Reading a nanobody interface on aldoketomutase

A glutamate on a strand of aldoketomutase, from the Terrabacteria group, places a negative charge beside a mixed patch of hydrophobic side chains and accessible backbone. Here a nanobody is modelled against that site. All structures and outcomes reflect how a structure predictor sees the interface, and none comes from an experiment.

Target sequence: MSFKMIHENYNVSDLDKSIKFYNDALDLHEVRRKTTDDFIIAYLSNDSSDFELELTWLKEHPQAYDLGECEFHLAFKADDYKAAHKKHEEMGCICFENPEMGIYFIEDPDGYWLEILP

Starting nanobody: QVQLQESGGGLVQAGGSLKLSCTASGLTFSETPTGWFRQIARKKREFVASINYRTDYTNYLDSVKGRFIISRDDAKNTLYLQMNSLKPEDTAVYYCAATRESYFNRDPESVAYWGQGTQVTVSS

This is the structural model for those sequences.
Amino acid sequence: MSFKMIHENYNVSDLDKSIKFYNDALDLHEVRRKTTDDFIIAYLSNDSSDFELELTWLKEHPQAYDLGECEFHLAFKADDYKAAHKKHEEMGCICFENPEMGIYFIEDPDGYWLEILP
Amino acid sequence: QVQLQESGGGLVQAGGSLKLSCTASGLTFSETPTGWFRQIARKKREFVASINYRTDYTNYLDSVKGRFIISRDDAKNTLYLQMNSLKPEDTAVYYCAATRESYFNRDPESVAYWGQGTQVTVSS
Repeated sequence: MSFKMIHENYNVSDLDKSIKFYNDALDLHEVRRKTTDDFIIAYLSNDSSDFELELTWLKEHPQAYDLGECEFHLAFKADDYKAAHKKHEEMGCICFENPEMGIYFIEDPDGYWLEILP
Repeated sequence: QVQLQESGGGLVQAGGSLKLSCTASGLTFSETPTGWFRQIARKKREFVASINYRTDYTNYLDSVKGRFIISRDDAKNTLYLQMNSLKPEDTAVYYCAATRESYFNRDPESVAYWGQGTQVTVSS
């Protein structure tokens, strides 16, 4: 018996803004969507993985989310790390970097951290 | 109604220092993407520095990195730009700026609110 990692979910305050961010910053695009009267879930991915980032918008929670200590992140491997860093620097979304370890972090519109590795 | 007001500009000799301040009403620097642009005569406004309001990560124009230090004082709701080792090419009108977007990017067209500007003149 085995288990496969298939998605990670982030609740977001502005779904269109978040989809645009993930498209611009990480080359993710919406592959499917679930819509009800109370919520929308957008599933983002790209050609390099079956894994999906799930963005959930709740009609009854339009305000920003409190992420607590925010001691979690999702990691992405960049095929051109220097070009990615320059792009994210110009976008203004870098929130932390550790040159000694060769990594940096960007944050999405809600403050979720994404790790960028070579 | 958002208002940004710069101060601290002036005339200084090359190698000197100035500290710019920006006060705000209608927005809070600890909750808003903000930074500094400058305008050298007859050119587009160019990004100088920004500070991430959640993490305090700072971003600088390459030509000022190591010489300029952006900071803020949340208690006073004030944004600062400490400018050291000033050069004649730093002569410009300096603008405090804020955006309604999620990030303070380097495109001046993304800025929602500008201050009136403060002149910095660096003589040789």

Numbering is sequential along each chain rather than following an antibody scheme. The glutamate is target Glu107, met by Asn52 and Arg54 of the nanobody's CDR2 loop. Thr55, Tyr57 and Asn59 of CDR2 and Tyr103 and Arg106 of CDR3 make the other main contacts. Each step applies nanobody substitutions to the reference, the best design so far.

1. Together, R54T, Y57W, S102V and Y103L are predicted to impair binding severely. In the reference, Arg54 forms a salt bridge with target Glu107, Tyr57 lies along target Ile94 to Glu97, and Tyr103 rests against target Phe21, Gly92, Cys93 and Asp108. Ser102 only grazes target Pro109. The variant has no reliable pose, so its contacts are unknown, but threonine cannot supply arginine's charge. The starting design remains the reference.

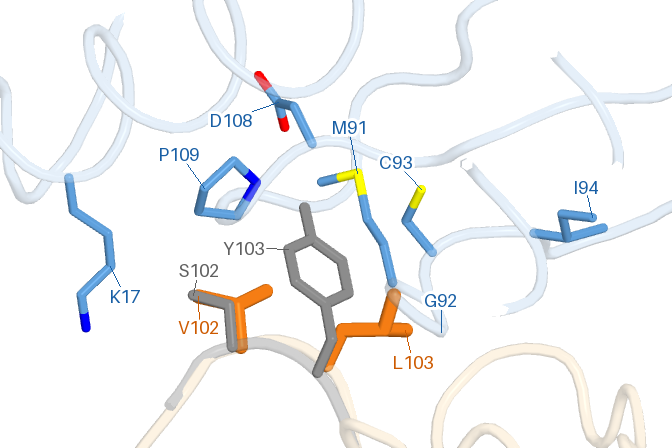
Y103L and S102V near target Gly92, Cys93 and Pro109, with the variant laid onto the reference pose, old side chains gray, new ones orange and target residues blue. These views use one predicted model apiece and draw its polar contacts as dashes; the text goes by what most predictions agree on, which may be fewer bonds.

2. The combination R54N, Y57I and F104V is expected to hurt badly and is dropped. No dependable pose emerges. Phe104 in CDR3 merely brushes target Gly92, so likelier causes are the lost charge opposite Glu107 and the replacement of Tyr57's flat ring with a branched side chain.

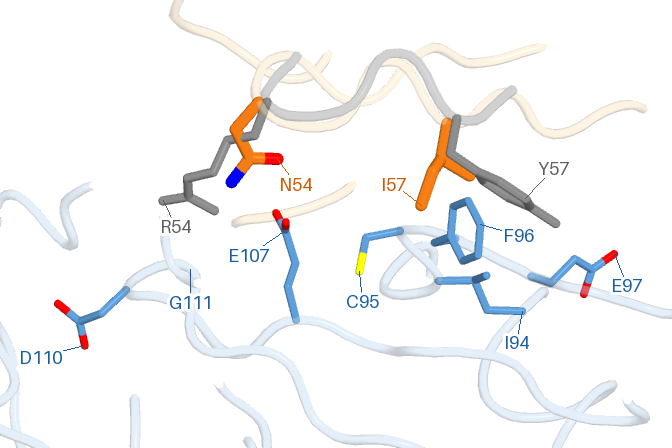
Y57I and R54N near target Ile94, Phe96 and Glu107, with the variant overlaid on the reference pose.

3. With R54H, Y57W and F104I, predicted binding is impaired, and the reference stands. The variant's placement is uncertain. Tryptophan keeps a ring at position 57, but histidine is shorter than arginine and mostly neutral, a poor stand-in for the salt bridge to Glu107.

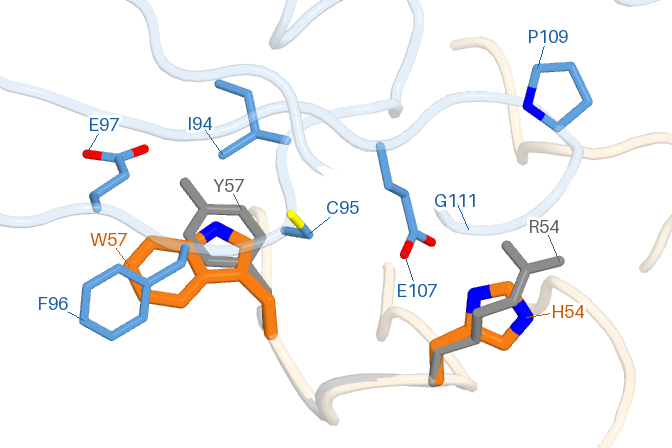
Y57W and R54H with target Ile94, Phe96, Glu97 and Glu107.

4. T55S, Y57F and Y103Q are expected to hurt greatly and are discarded. Nanobody Thr55 hydrogen-bonds to the backbone of target Cys95 and packs against that residue and target Trp113. Serine keeps the hydroxyl but lacks the methyl, while glutamine removes Tyr103's ring. Reduced packing is a plausible cause, though no trustworthy pose confirms it.

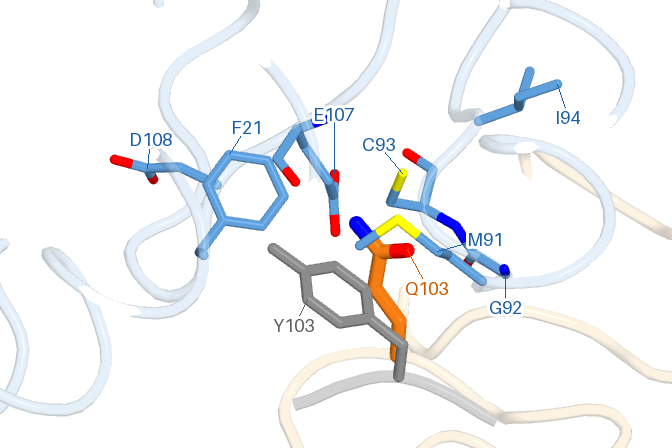
Y103Q near target Phe21, Gly92, Cys93 and Asp108, with the variant superimposed on the reference pose.

5. For N52I, R54H, Y103V and N105Y, the prediction is a large loss of binding, so none is kept. The pose is unresolved. Isoleucine cannot reproduce Asn52's hydrogen bond to Glu107, whose salt bridge is disturbed at the same time, and valine offers much less surface than Tyr103. Asn105 in CDR3 has only a glancing contact with target Met91 to lose.

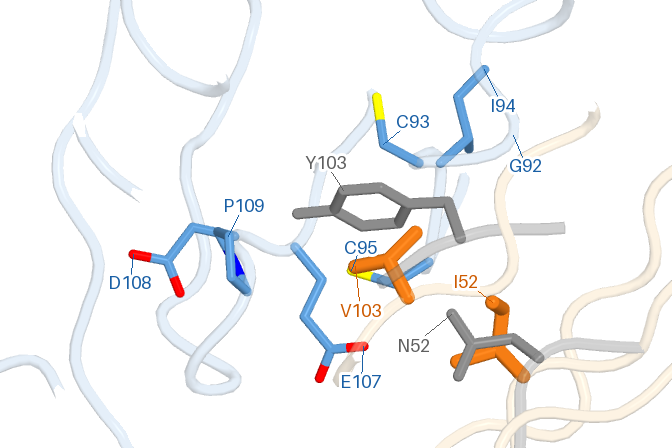
Y103V and N52I with target Gly92, Cys93, Ile94 and Glu107.

6. R54L, Y57H and Y103K are predicted to impair binding sharply, leaving the reference in place. The model cannot position the variant with confidence. Leucine offers Glu107 no polar partner, and although lysine could in principle pair with target Asp108, its flexible chain probably replaces Tyr103's ring poorly.

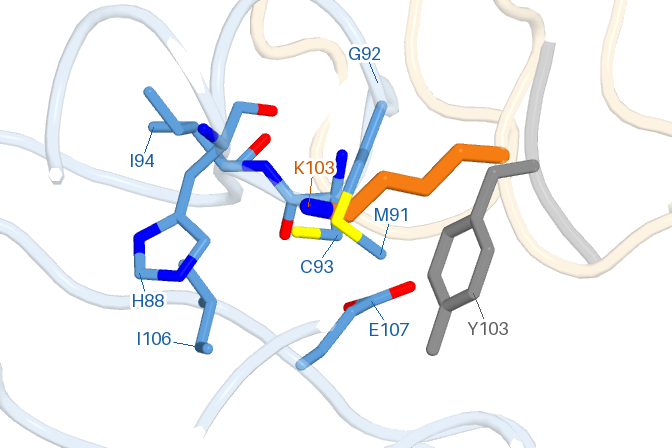
Y103K near target Gly92, Cys93 and Glu107, with the variant laid onto the reference pose.

7. Combining T55E, N59G and F104Y is expected to hurt considerably, and the set is dropped. There is no firm pose, but a glutamate at position 55 would bring negative charge near target Glu107. Glycine also removes the Asn59 side chain, at a position that hydrogen-bonds to the backbone of target Glu89.

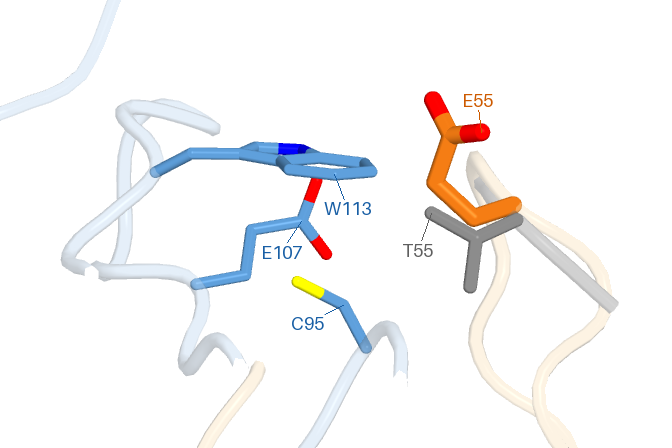
T55E with target Cys95, Glu107 and Trp113.

8. Y57I, S102G and R106Y are predicted to impair binding and are not retained. The variant lacks a convincing pose even with Arg54, Thr55 and Tyr103 intact. It gives up the ring along the target strand and the positive Arg106, which rests on target Glu90, while glycine may loosen CDR3. Any of these could contribute.

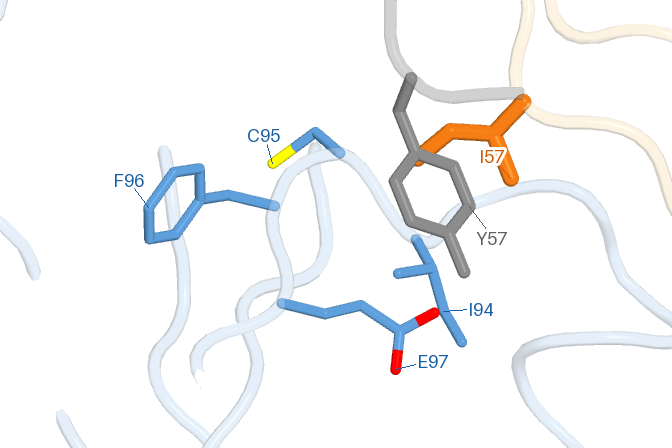
Y57I with target Ile94, Cys95, Phe96 and Glu97.

9. N52V, Y57H, R100Q and N105Q leave predicted binding about unchanged, so the reference stays. Val52 loses the hydrogen bond to Glu107, and Asn59 loses its bond to the Glu89 backbone. In exchange, Arg54 packs against Glu107, and His57, though no longer on target Phe96, keeps Ile94 and Cys95 and hydrogen-bonds to Glu97. Gln100 skims target Lys17, and Gln105 skims target Glu90 and Met91. Gains and losses seem to balance, suggesting some latitude at positions 52 and 57.

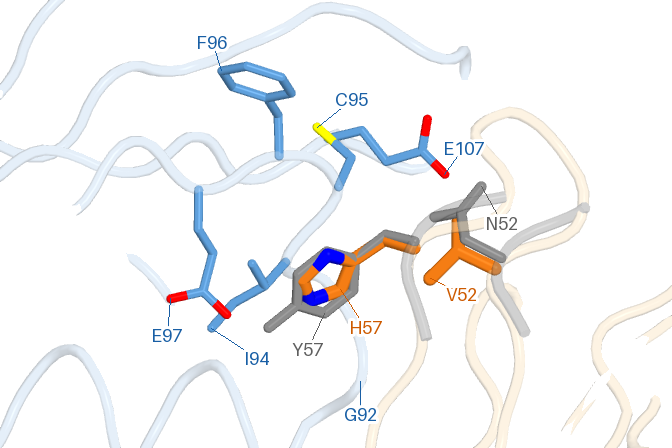
Y57H and N52V with target Ile94, Cys95, Glu97 and Glu107.

10. A steep fall in predicted binding follows N52G, Y57R, Y103F and N105Y, which are rejected. No reliable pose is found. Glycine removes a partner of Glu107, arginine replaces the ring along the strand, and phenylalanine deletes Tyr103's hydroxyl. With so much changed, the step cannot show whether that hydroxyl matters.

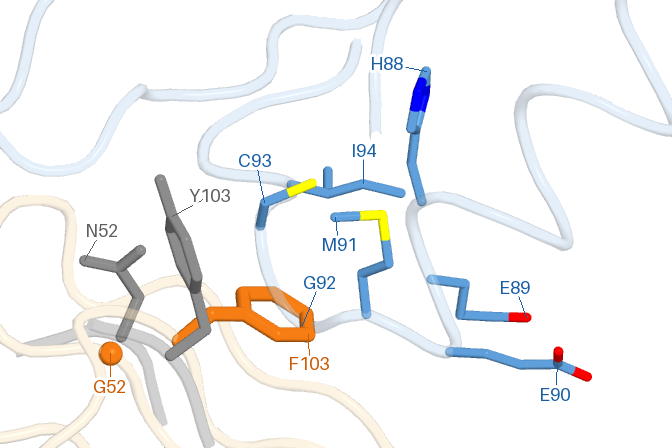
Y103F and N52G near target Gly92, Cys93 and Ile94, with the variant overlaid on the reference pose.

11. R54N, T55W, Y57K and S102F are expected to hurt severely and are set aside. The binding geometry is uncertain. Besides losing the Arg54 salt bridge and the Tyr57 ring, the variant puts tryptophan where compact Thr55 fits against Cys95 and Trp113, which may crowd the interface.

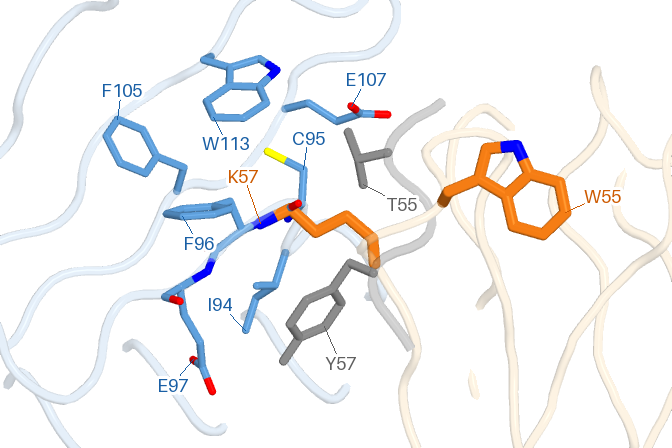
Y57K and T55W near target Cys95, Glu97 and Trp113, with the variant superimposed on the reference pose.

12. E101Q, S102A and N105G, all in CDR3, are predicted to improve binding and give a new reference. Glu101 had no steady contact, whereas Gln101 packs against target Pro109. Where Ser102 only grazed that proline, Ala102 forms a backbone-to-backbone hydrogen bond with it and rests on target Asp110. Gly105 still just brushes Met91. Removing a negative charge may let CDR3 approach this acidic target loop, although no substitution is tested alone.

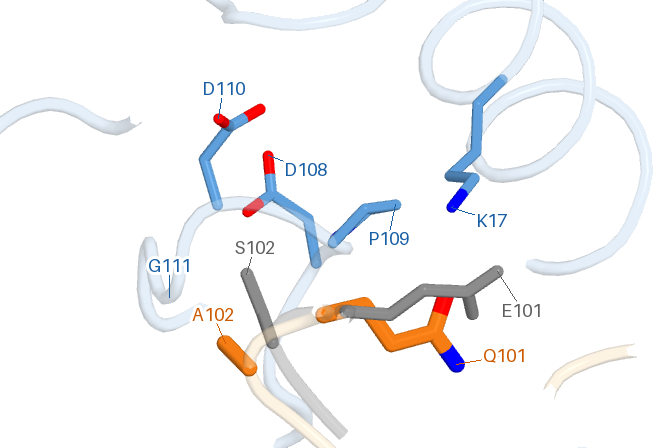
S102A and E101Q with target Asp108, Pro109 and Asp110, the previous nanobody laid onto the new pose.

13. Against this reference, R54Y, T55G, Q101I and F104M are predicted to impair binding greatly and are dropped. The pose is again unreliable. Tyrosine cannot form the salt bridge to Glu107, glycine has no side chain to offer Trp113, and isoleucine alters the residue newly resting on Pro109.

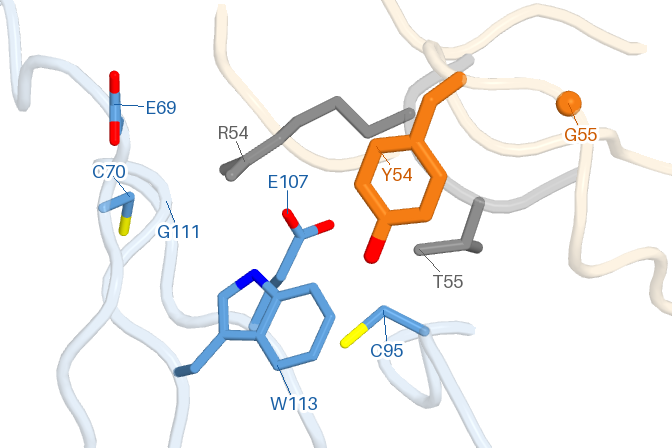
R54Y and T55G near target Cys95, Glu107 and Trp113, with the variant laid onto the reference pose.

14. Y57F, Y103E, F104Y and R106P are expected to hurt badly, and the reference holds. In it, Tyr57 now hydrogen-bonds to Glu97, Tyr103 also reaches Pro109, and Arg106 hydrogen-bonds to the Glu89 backbone. The variant cannot be placed confidently, but phenylalanine lacks the hydroxyl, glutamate may be repelled by Asp108, and proline cannot donate a hydrogen bond.

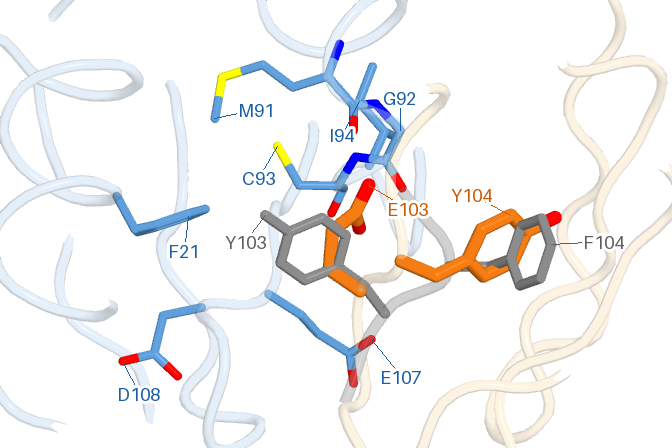
Y103E and F104Y near target Phe21, Gly92 and Asp108, with the variant overlaid on the reference pose.

15. With N52V, Y57E, Y103S and R106F, binding is predicted to suffer heavily, and none carries forward. No clear pose results. Val52 was tolerated within step 9, so suspicion falls more on a glutamate facing target Glu97, a small serine replacing Tyr103, and the loss of Arg106's charge beside Glu90.

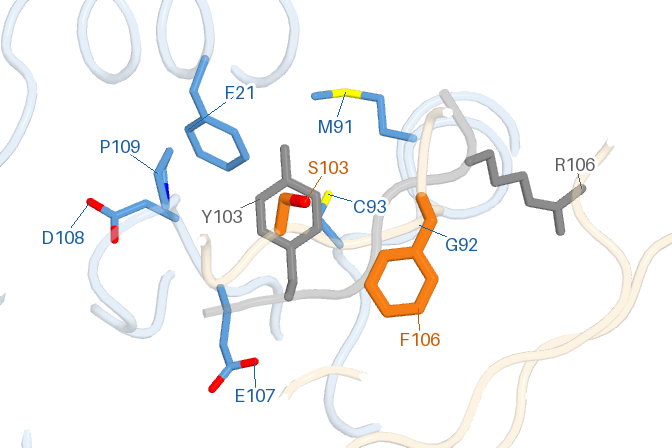
Y103S and R106F near target Phe21, Met91 and Gly92, with the variant superimposed on the reference pose.

16. F29L in CDR1, with T99S, R100D and P108E in CDR3, is expected to help, and this variant becomes the reference. None of the old residues contacts the target steadily, and of the new ones only Asp100 touches it, lightly, at Lys17. Nanobody Arg106 adds packing against target Met91 and Gly92. A better charge match with Lys17 or a shift in loop shape may contribute, but the contacts explain the gain only partly.

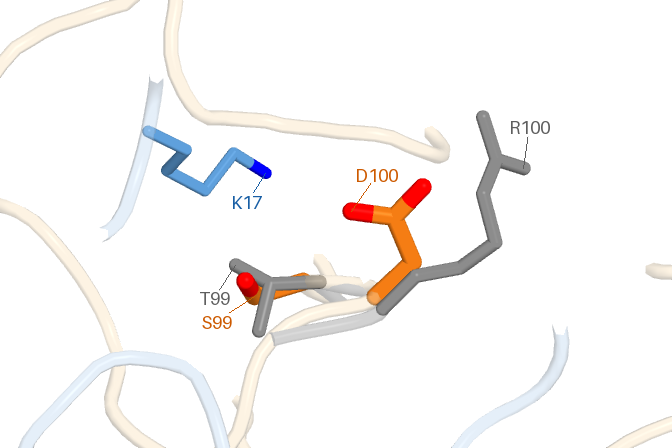
R100D and T99S with target Lys17.

The best design overall carries F29L, T99S, R100D, E101Q, S102A, N105G and P108E. It is predicted to bind far better than the start, with moderate confidence in the modelled interface.

Final nanobody: QVQLQESGGGLVQAGGSLKLSCTASGLTLSETPTGWFRQIARKKREFVASINYRTDYTNYLDSVKGRFIISRDDAKNTLYLQMNSLKPEDTAVYYCAASDQAYFGRDEESVAYWGQGTQVTVSS

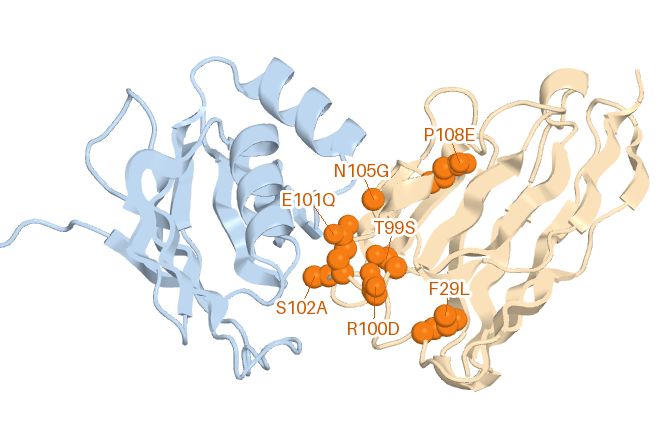
The final complex, with the target pale blue, the nanobody pale orange and side chains that differ from the start as orange spheres.

For this target, the predictions favor keeping the central contacts and refining their surroundings. In the nanobody, that means positive Arg54 opposite target Glu107, compact Thr55 against Cys95 and Trp113, and aromatic Tyr103 against Phe21, Gly92 and Cys93. Every variant altering one of these has poorer predicted binding, though always alongside other substitutions. Position 57 suits a ring able to hydrogen-bond to Glu97, either tyrosine or histidine, and Asn52 appears more negotiable. Asn59 and Arg106 supply hydrogen bonds to the Glu89 backbone. Framework Lys65 also forms a salt bridge with Glu89 in the final model, while framework Asp62 puts a like charge nearby.

Around this core, the predictions favor neutral Gln101 and small Ala102 against the target's Pro109 loop and, more tentatively, an acidic residue toward Lys17. They argue against bulk at position 55, against nanobody acids facing target Glu97, Glu107 or Asp108, and against replacing several central contacts at once.